# Tuning an antibody against a DUF1161 protein

The target is a DUF1161 domain-containing protein from Pseudomonadota: MTSILMALLIGSAGPAFAQDQLRETALQMQAGQQFAEKLIQNALPIGKTGDFQLALKEGKNWECLVRIKNGAGYGTTVTADAESPERACVKAVLALNKEKAL

The starting antibody Fv, with heavy (H:) and light (L:) chains each numbered sequentially and target residues left unprefixed, is: VH: QVQLVQSGAEVKKPGASVKVSCRASGYTFKLQRDSWVRQAPGQGLEWMGWILPVFSFGDYSQKLQGRVTMTTDTSTNTVYMELRTLQSDDTAVYYCARWPIRINPDTREPSKDVWGQGTTVTVSS VL: DVVMTQSPLSLPVTLGQPASISCRSSQSVSEKDGNNYFNWFQQGPGQSPRRLIYKISKRTSGVPDRFSGSGSGTDFTLKISRVEAEDVGVYYCMQDKDDKYTFGGGTKVEIK

A model of the two together, with the target as the first chain:
């Protein structure tokens, strides 16, 4: 947290803007995690479970990793990138099905 | 078995907005994507955007970003497409379509696309 | 933006003869998962469009086997092995890479 705060304070708009952007990013991550949980919960077949990992990468690029549990291990794993956590996870979930869109 | 029924034809003046509805008969899916495609007279198909109605989450074509909004009413199984700041070149037939997502666990998910009947929107001065 | 360019724009055909429609994309339609997100749609006169082909070569349920799709990279082809009267209409290619869609300009198939 300290290094992120210092990077934003050095950044583009001064201390008040840097703190506002950090708060917005944290809110975006939190909302994205709630969205991704709901999305995966509703996307998987009955009796299947999965999880996700959501990360903000450089340049405001979000990555969502989604994987399906297969017994004690994991089966299919997909990652996708987008400009928001919701878009990244939607891309990843839609790509899980090799007959996506059909 | 699943049918998409769209609202009726509209005549609008430049600068106005139009809101077209698309109601699905049948069951509510946990994960469902609905798309909107328009076709100007004598022209080809143009994708406008899609929405995941359960999540109120969608994506729009870059051309229409800022002028189009898609919303849902899950209690009536209805999706709305609103296009603002209409111009004469927005005259078109507007289609909604439901394209299947294979990872949806609902066994009643259709195996092929379902299209609405189209809604003619005429923008004239 | 991915641009889809179809040729020919108009294709008069004789009943029972083959037809071939080309589509070129400005970018690859491949995704990280190794799949190619390329489709063909058909629109009969006064009708809503319908998807004929997805993932380059897979026929949608109920599509006759006289329709076949092929291609790779940026070049794609729809073939009708023996044109029937019901095949009249406009055919569109469409890419859905990254869940942002682009249609080609269309190819009108008509009986000469």
């Amino acid at each position: 947290m300290t290094s992120i705060l210092m990077a934003l304070l050095i950044g583009s708009a001064g201390p008040a803007f840097a703190q506002d952007q950090l708060r917005e990013t944290a809110l975006q991550m939190q909302a994205g995690q709630q969205f991704a949980e709901k999305l995966i919960q509703n996307a998987l077949p009955i009796g299947k479970t999965g999880d996700f990992q959501l990360a903000l990468k450089e340049g405001k690029n979000w990555e969502c990793l989604v994987r399906i549990k297969n017994g004690a291990g994991y089966g299919t794993t997909v990652t996708a990138d987008a400009e928001s956590p919701e878009r990244a996870c939607v891309k990843a979930v839609l790509a899980l099905n090799k007959e996506k869109a059909l | 078995q699943v049918q998409l029924v769209q609202s009726g034809a509209e005549v609008k003046k430049p600068g106005a907005s139009v809101k077209v509805s698309c109601r699905a008969s049948g069951y509510t899916f946990k994960l469902q994507r609905d798309s909107w495609v328009r076709q100007a007279p004598g022209q080809g198909l143009e994708w406008m955007g899609w929405i995941l109605p359960v999540f109120s989450f969608g994506d729009y074509s870059q051309k229409l970003q800022g002028r189009v909004t898609m919303t849902t009413d899950t209690s009536t199984n209805t999706v709305y497409m609103e296009l603002r700041t209409l111009q004469s070149d927005d005259t078109a037939v507007y289609y909604c379509a439901r394209w299947p997502i294979r990872i949806n666990p609902d066994t009643r998910e259709p195996s092929k696309d379902v299209w609405g009947q189209g809604t003619t929107v005429t923008v004239s001065s | 933006d991915v641009v889809m360019t179809q040729s020919p724009l108009s294709l008069p055909v004789t009943l029972g003869q083959p037809a071939s429609i080309s589509c070129r994309s400005s970018q690859s339609v491949s995704e990280k998962d190794g799949n190619n997100y390329f489709n063909w749609f058909q629109q009969g006169p006064g009708q809503s469009p319908r998807r004929l082909i997805y993932k380059i070569s897979k026929r949608t349920s109920g599509v006759p086997d006289r329709f076949s799709g092929s291609g790779s990279g940026t070049d794609f082809t729809l073939k009708i092995s023996r044109v029937e009267a019901e095949d009249v209409g406009v055919y569109y290619c469409m890419q859905d890479k990254d869940d942002k869609y682009t249609f080609g300009g269309g190819t009108k198939v008509e009986i000469k």

Every structure and binding outcome here comes from a computer prediction, and none has been measured.

Mutant 1. H:F57→R replaces a CDR-H2 ring that rests against F35, E86, R87 and V90. Benchmarked against the parent, here the starting design, it ranks lower for predicted binding and is dropped. The model cannot place it with confidence. Arginine probably suits the greasy F35 and V90 poorly, and it would bring positive charge close to R87.

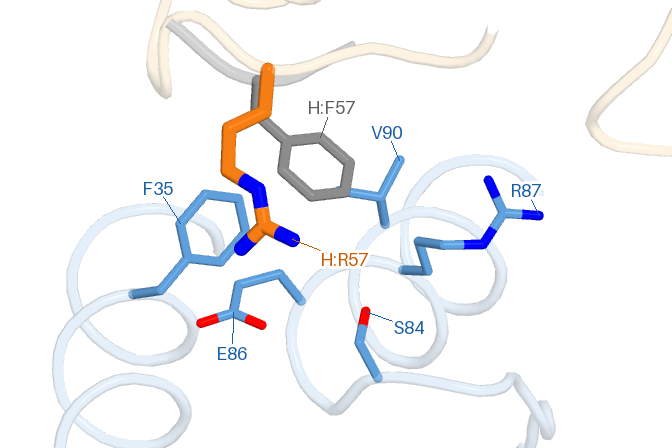
H:F57→R overlaid on the parent's pose near F35, E86, R87 and V90, with the old side chain gray, the new one orange and target residues blue. Here and below, any dashes link polar atoms that lie close in one sampled model; the text follows the consensus of the predictions, so the two can differ.

Mutant 2. H:N104→G removes a CDR-H3 side chain with no consistent target contact. If it is introduced, the predicted verdict is a large improvement, so this becomes the parent. The glycine only grazes I68, but the H:G58 backbone gains a hydrogen bond to R87, and L:K100 no longer sits near that like charge. Glycine allows backbone angles that other residues resist, which may help the loop settle.

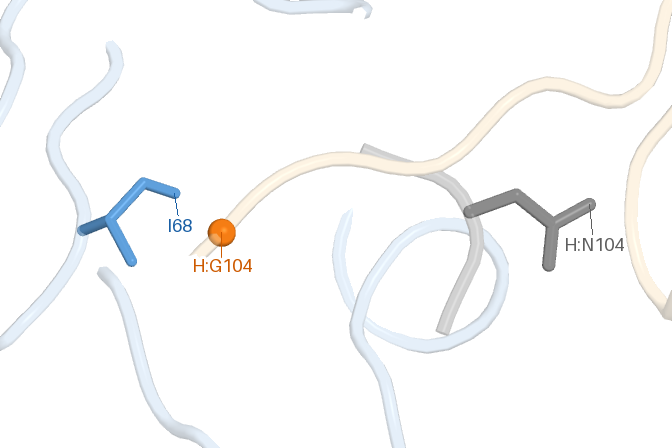
H:N104→G beside I68, with the old binder overlaid on the new pose.

Mutant 3. H:I103→Y alters a CDR-H3 residue nestled among A43, L44, I68, V93, L96 and N97, with a backbone hydrogen bond to A43. In terms of predicted binding, it is a step backward, and the parent stays. The pose shifts: the tyrosine lies against K100, H:P100 meets L102, and H:L31 leaves N42. The largely hydrophobic pocket seems to fit isoleucine better than a long ring with a polar tip.

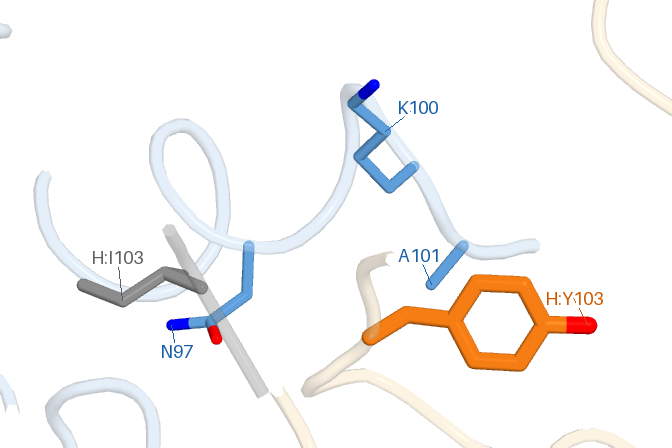
H:I103→Y near N97, K100 and A101, with the old binder overlaid on the new pose.

Mutant 4. L:E31→S shortens a CDR-L1 glutamate that just brushes K91. With this mutation, predicted binding weakens sharply, and it is discarded. No reliable pose emerges. Losing a negative charge near a lysine may matter, but so faint a contact does not explain so large a drop.

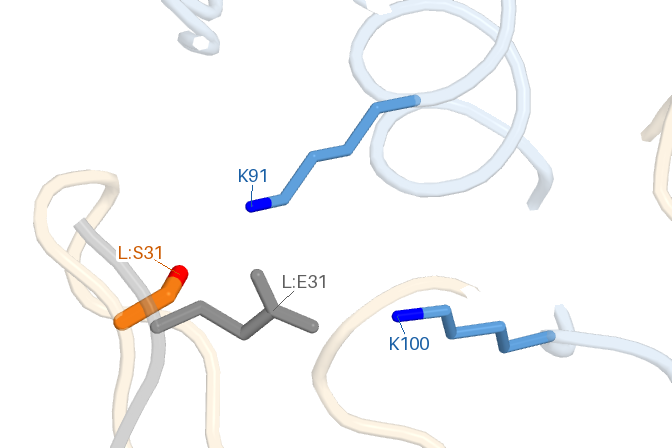
L:E31→S near K91 and K100, with the mutant overlaid on the parent's pose.

Mutant 5. H:R102→G strips the side chain from a CDR-H3 residue whose backbone hydrogen-bonds to N97. Against the parent, it ranks lower for computed binding and is set aside. The hydrogen bond survives, so the contacts offer no clear cause. Glycine may leave this stretch too floppy, right beside the anchoring H:I103.

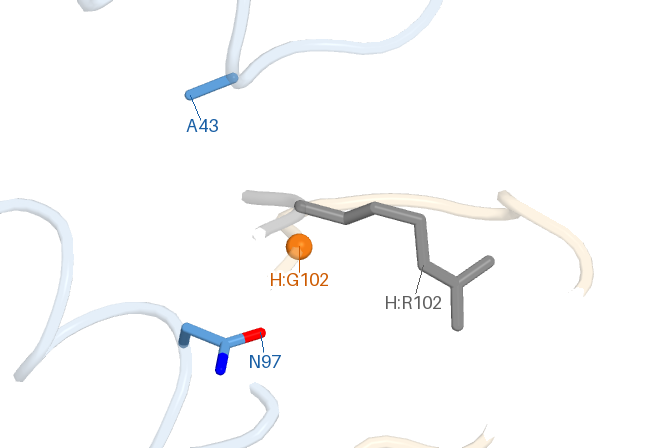
H:R102→G with A43 and N97.

Mutant 6. H:S111→E adds a negative charge at a CDR-H3 position with no lasting hold on the target. The predicted verdict is no change, and the serine stays. The glutamate skims K100 without forming a salt bridge, apparently too loose an encounter to count.

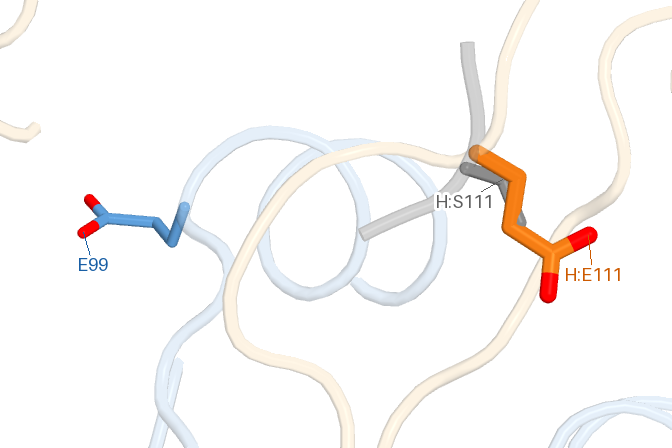
H:S111→E near E99.

Mutant 7. H:F57→G deletes the ring that lies across F35, E86, R87 and V90. For predicted binding, this is a big step backward, and the phenylalanine is kept. As with arginine, the model finds no convincing pose. Glycine adds no charge, so the two mutants together suggest that the ring's own packing is what matters.

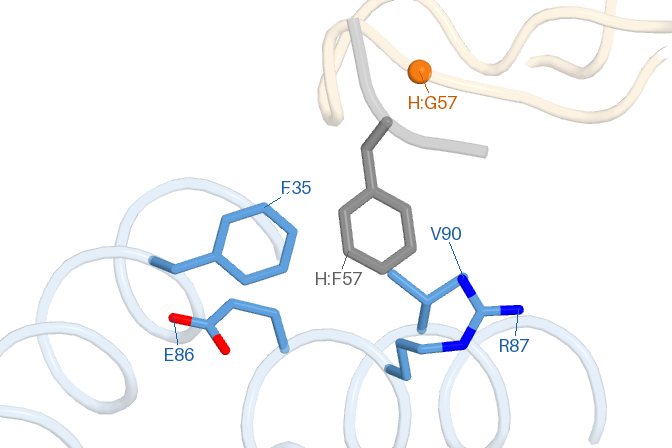
H:F57→G with F35, E86, R87 and V90.

Mutant 8. H:F55→V shrinks a nearby CDR-H2 residue that leans on F35, K38 and L39. With valine, modelled binding improves, making this the new parent. The smaller side chain keeps the same partners, while H:V54 now reaches N42 and L:K55 hydrogen-bonds to the K98 backbone. The H:G58 bond to R87 is lost. A compact hydrophobic group probably covers this patch well enough and lets the loop sit closer to the helix.

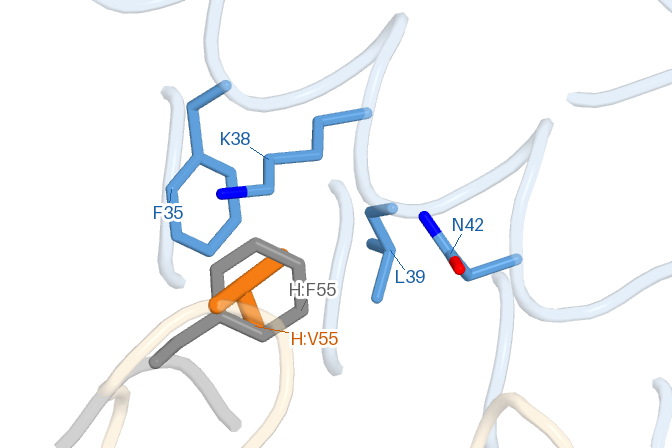
H:F55→V with F35, K38, L39 and N42.

Mutant 9. H:P105→V swaps a CDR-H3 proline that has no regular target partner. Compared with the parent, it ranks about equally for predicted binding and is not adopted. The valine lightly touches L102, while L:Y54 loses its contact with that residue, so the changes may roughly cancel.

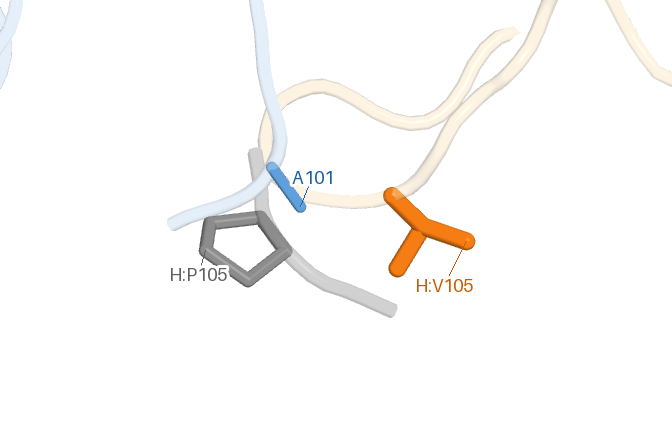
H:P105→V near A101, with the old binder overlaid on the new pose.

Mutant 10. L:K97→I puts a hydrophobic residue at a CDR-L3 position that does not engage the target. The computed verdict is no real change, so the lysine remains. Isoleucine finds no partner either. Elsewhere, L:K32 gains hydrogen bonds to T79, but L:D33 comes near the like-charged E99, H:I103 loses V93, and L:K55 lets go of the K98 backbone. The gains and losses appear to balance.

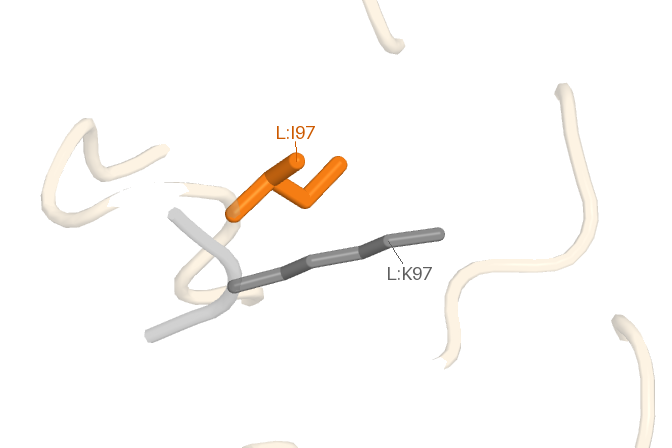
L:K97→I, with no target residue close enough to draw.

Mutant 11. H:R102→I and L:D33→R arrive together. The old arginine bonds to N97 through its backbone, and the CDR-L1 aspartate has no stable contact. In terms of predicted binding, the pair is an improvement, and both mutations enter the parent. H:I102 keeps the N97 bond and adds packing against P45, while L:R33 forms a salt bridge with E99. Isoleucine offers proline a nonpolar surface, and the charge reversal complements glutamate. Either could help, but neither is tested alone.

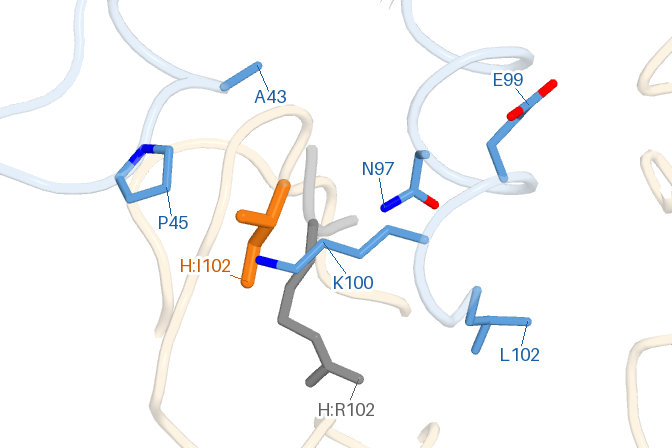
H:R102→I with A43, P45, N97, E99, K100 and L102.

Mutant 12. H:I103→D puts an acid in place of the isoleucine that bonds to the A43 backbone and sits among A43, L44, I68, V93 and L96. With it, predicted binding weakens, and the parent stands. The pose moves, leaving the aspartate barely in reach of K100. H:I102 picks up A43 but loses its N97 bond, and the L:R33 salt bridge breaks. Burying a charge is costly, and as with tyrosine, the pocket seems to turn away a residue of the wrong shape or polarity.

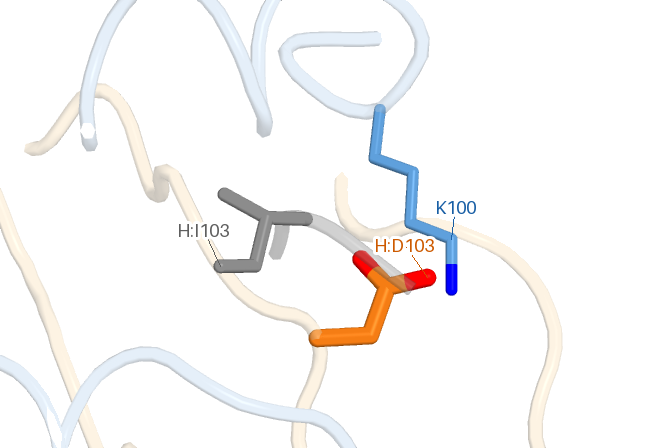
H:I103→D near K100, with the old binder overlaid on the new pose.

Mutant 13. L:Y37→F removes the hydroxyl from a CDR-L1 ring that rests on K98. It ranks level with the parent for modelled binding and is not carried forward. Phenylalanine makes the same contact, suggesting that the ring is enough. The L:R33 bridge to E99 and an L:D96 backbone bond to K98 disappear at no evident cost.

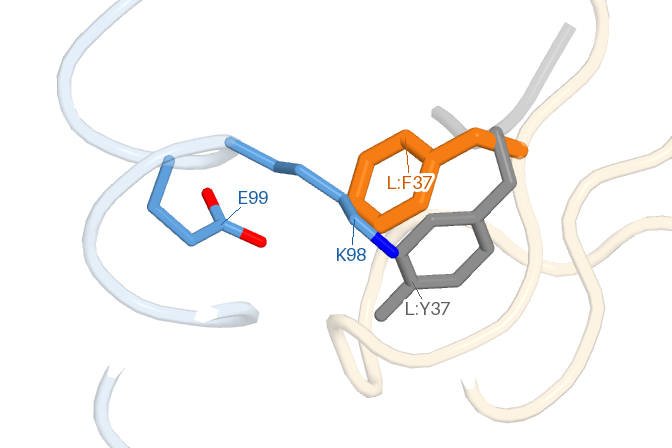
L:Y37→F with K98 and E99.

Mutant 14. H:T107→P stiffens CDR-H3 at a residue with no persistent target contact. The predicted verdict is essentially no change, and threonine is retained. The proline stays clear of the target too, though neighboring H:D106 gains a hydrogen bond to the I46 backbone. The L:R33 salt bridge again vanishes, hinting that it is easily traded away.

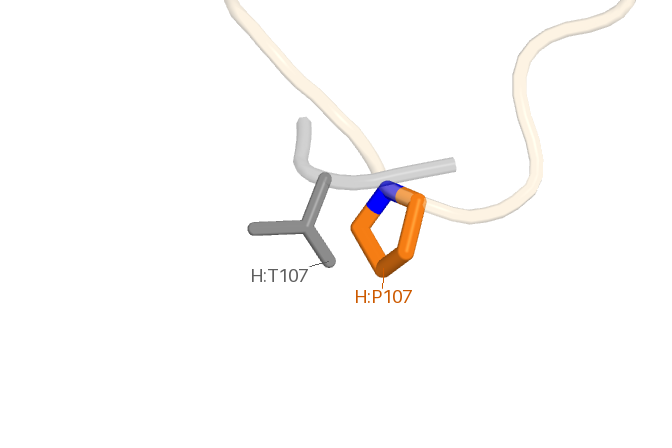
H:T107→P, with no target residue near enough to show.

Mutant 15. H:K30→R changes a CDR-H1 lysine that hydrogen-bonds to the backbones of Q41 and L44 and lies against N42. For predicted binding, it is neither a gain nor a loss, so the parent is unchanged. Arginine keeps those contacts and adds one with I46. Either long, positive side chain seems able to serve the backbone carbonyls at this helix end.

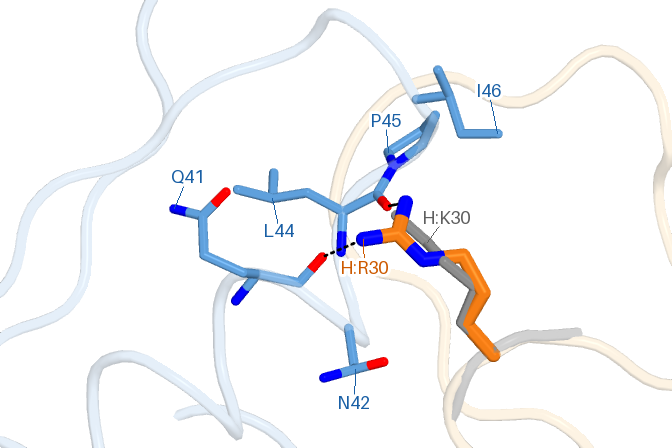
H:K30→R with Q41, N42, L44, P45 and I46.

Mutant 16. H:I101→L moves the branch point of a CDR-H3 side chain that sits against L94 and N97. With leucine, computed binding weakens, and isoleucine stays. Leucine touches the same residues, but H:I102 loses P45 and L:R33 loses E99. Branching next to the backbone may help hold the loop in shape for its neighbors.

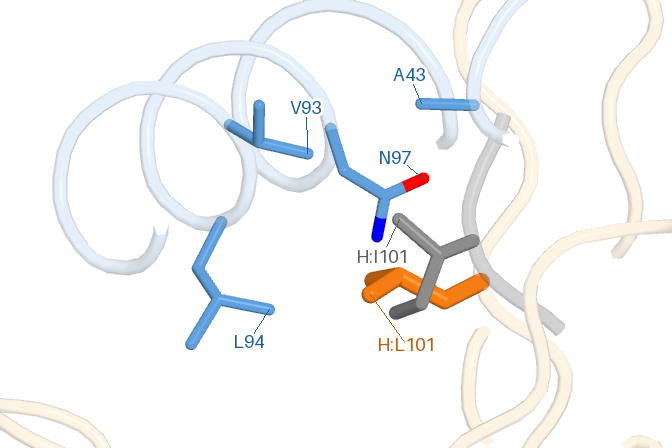
H:I101→L with A43, V93, L94 and N97.

The best design overall is mutant 11, which carries H:F55→V, H:R102→I, H:N104→G and L:D33→R. It has a confidently modelled interface and is predicted to bind far better than the start.

Its sequence is: VH: QVQLVQSGAEVKKPGASVKVSCRASGYTFKLQRDSWVRQAPGQGLEWMGWILPVVSFGDYSQKLQGRVTMTTDTSTNTVYMELRTLQSDDTAVYYCARWPIIIGPDTREPSKDVWGQGTTVTVSS VL: DVVMTQSPLSLPVTLGQPASISCRSSQSVSEKRGNNYFNWFQQGPGQSPRRLIYKISKRTSGVPDRFSGSGSGTDFTLKISRVEAEDVGVYYCMQDKDDKYTFGGGTKVEIK

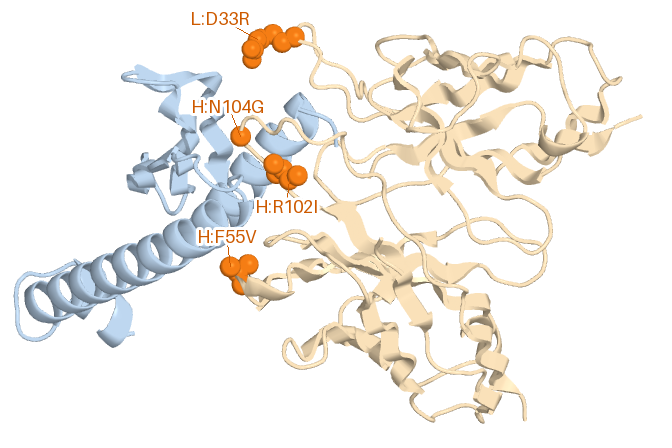
The whole final complex, with the target pale blue, the binder pale orange and side chains that differ from the start as orange spheres.

So what does this target want? The predictions favor well-fitted hydrophobic side chains against its helices. In CDR-H3, that means isoleucine at H:103 for the pocket lined by A43, L44, I68, V93 and L96, isoleucine at H:101 against L94 and N97, and glycine at H:104. In CDR-H2, it means phenylalanine at H:57 across F35 and V90, and the smaller valine at H:55.

Around that core, the predictions favor keeping L:E31 and accept either lysine or arginine at H:30 and either tyrosine or phenylalanine at L:37. H:I102 and L:R33 are supported as a pair. Salt bridges from H:D59 to R87, and from L:D96 and L:D99 to K98, appear in the final model but are untested.

The predictions argue against arginine or glycine at H:57, tyrosine or aspartate at H:103, glycine at H:102, serine at L:31 and even leucine at H:101. The substitutions tried at H:105, H:107, H:111 and L:97 offer no predicted gain.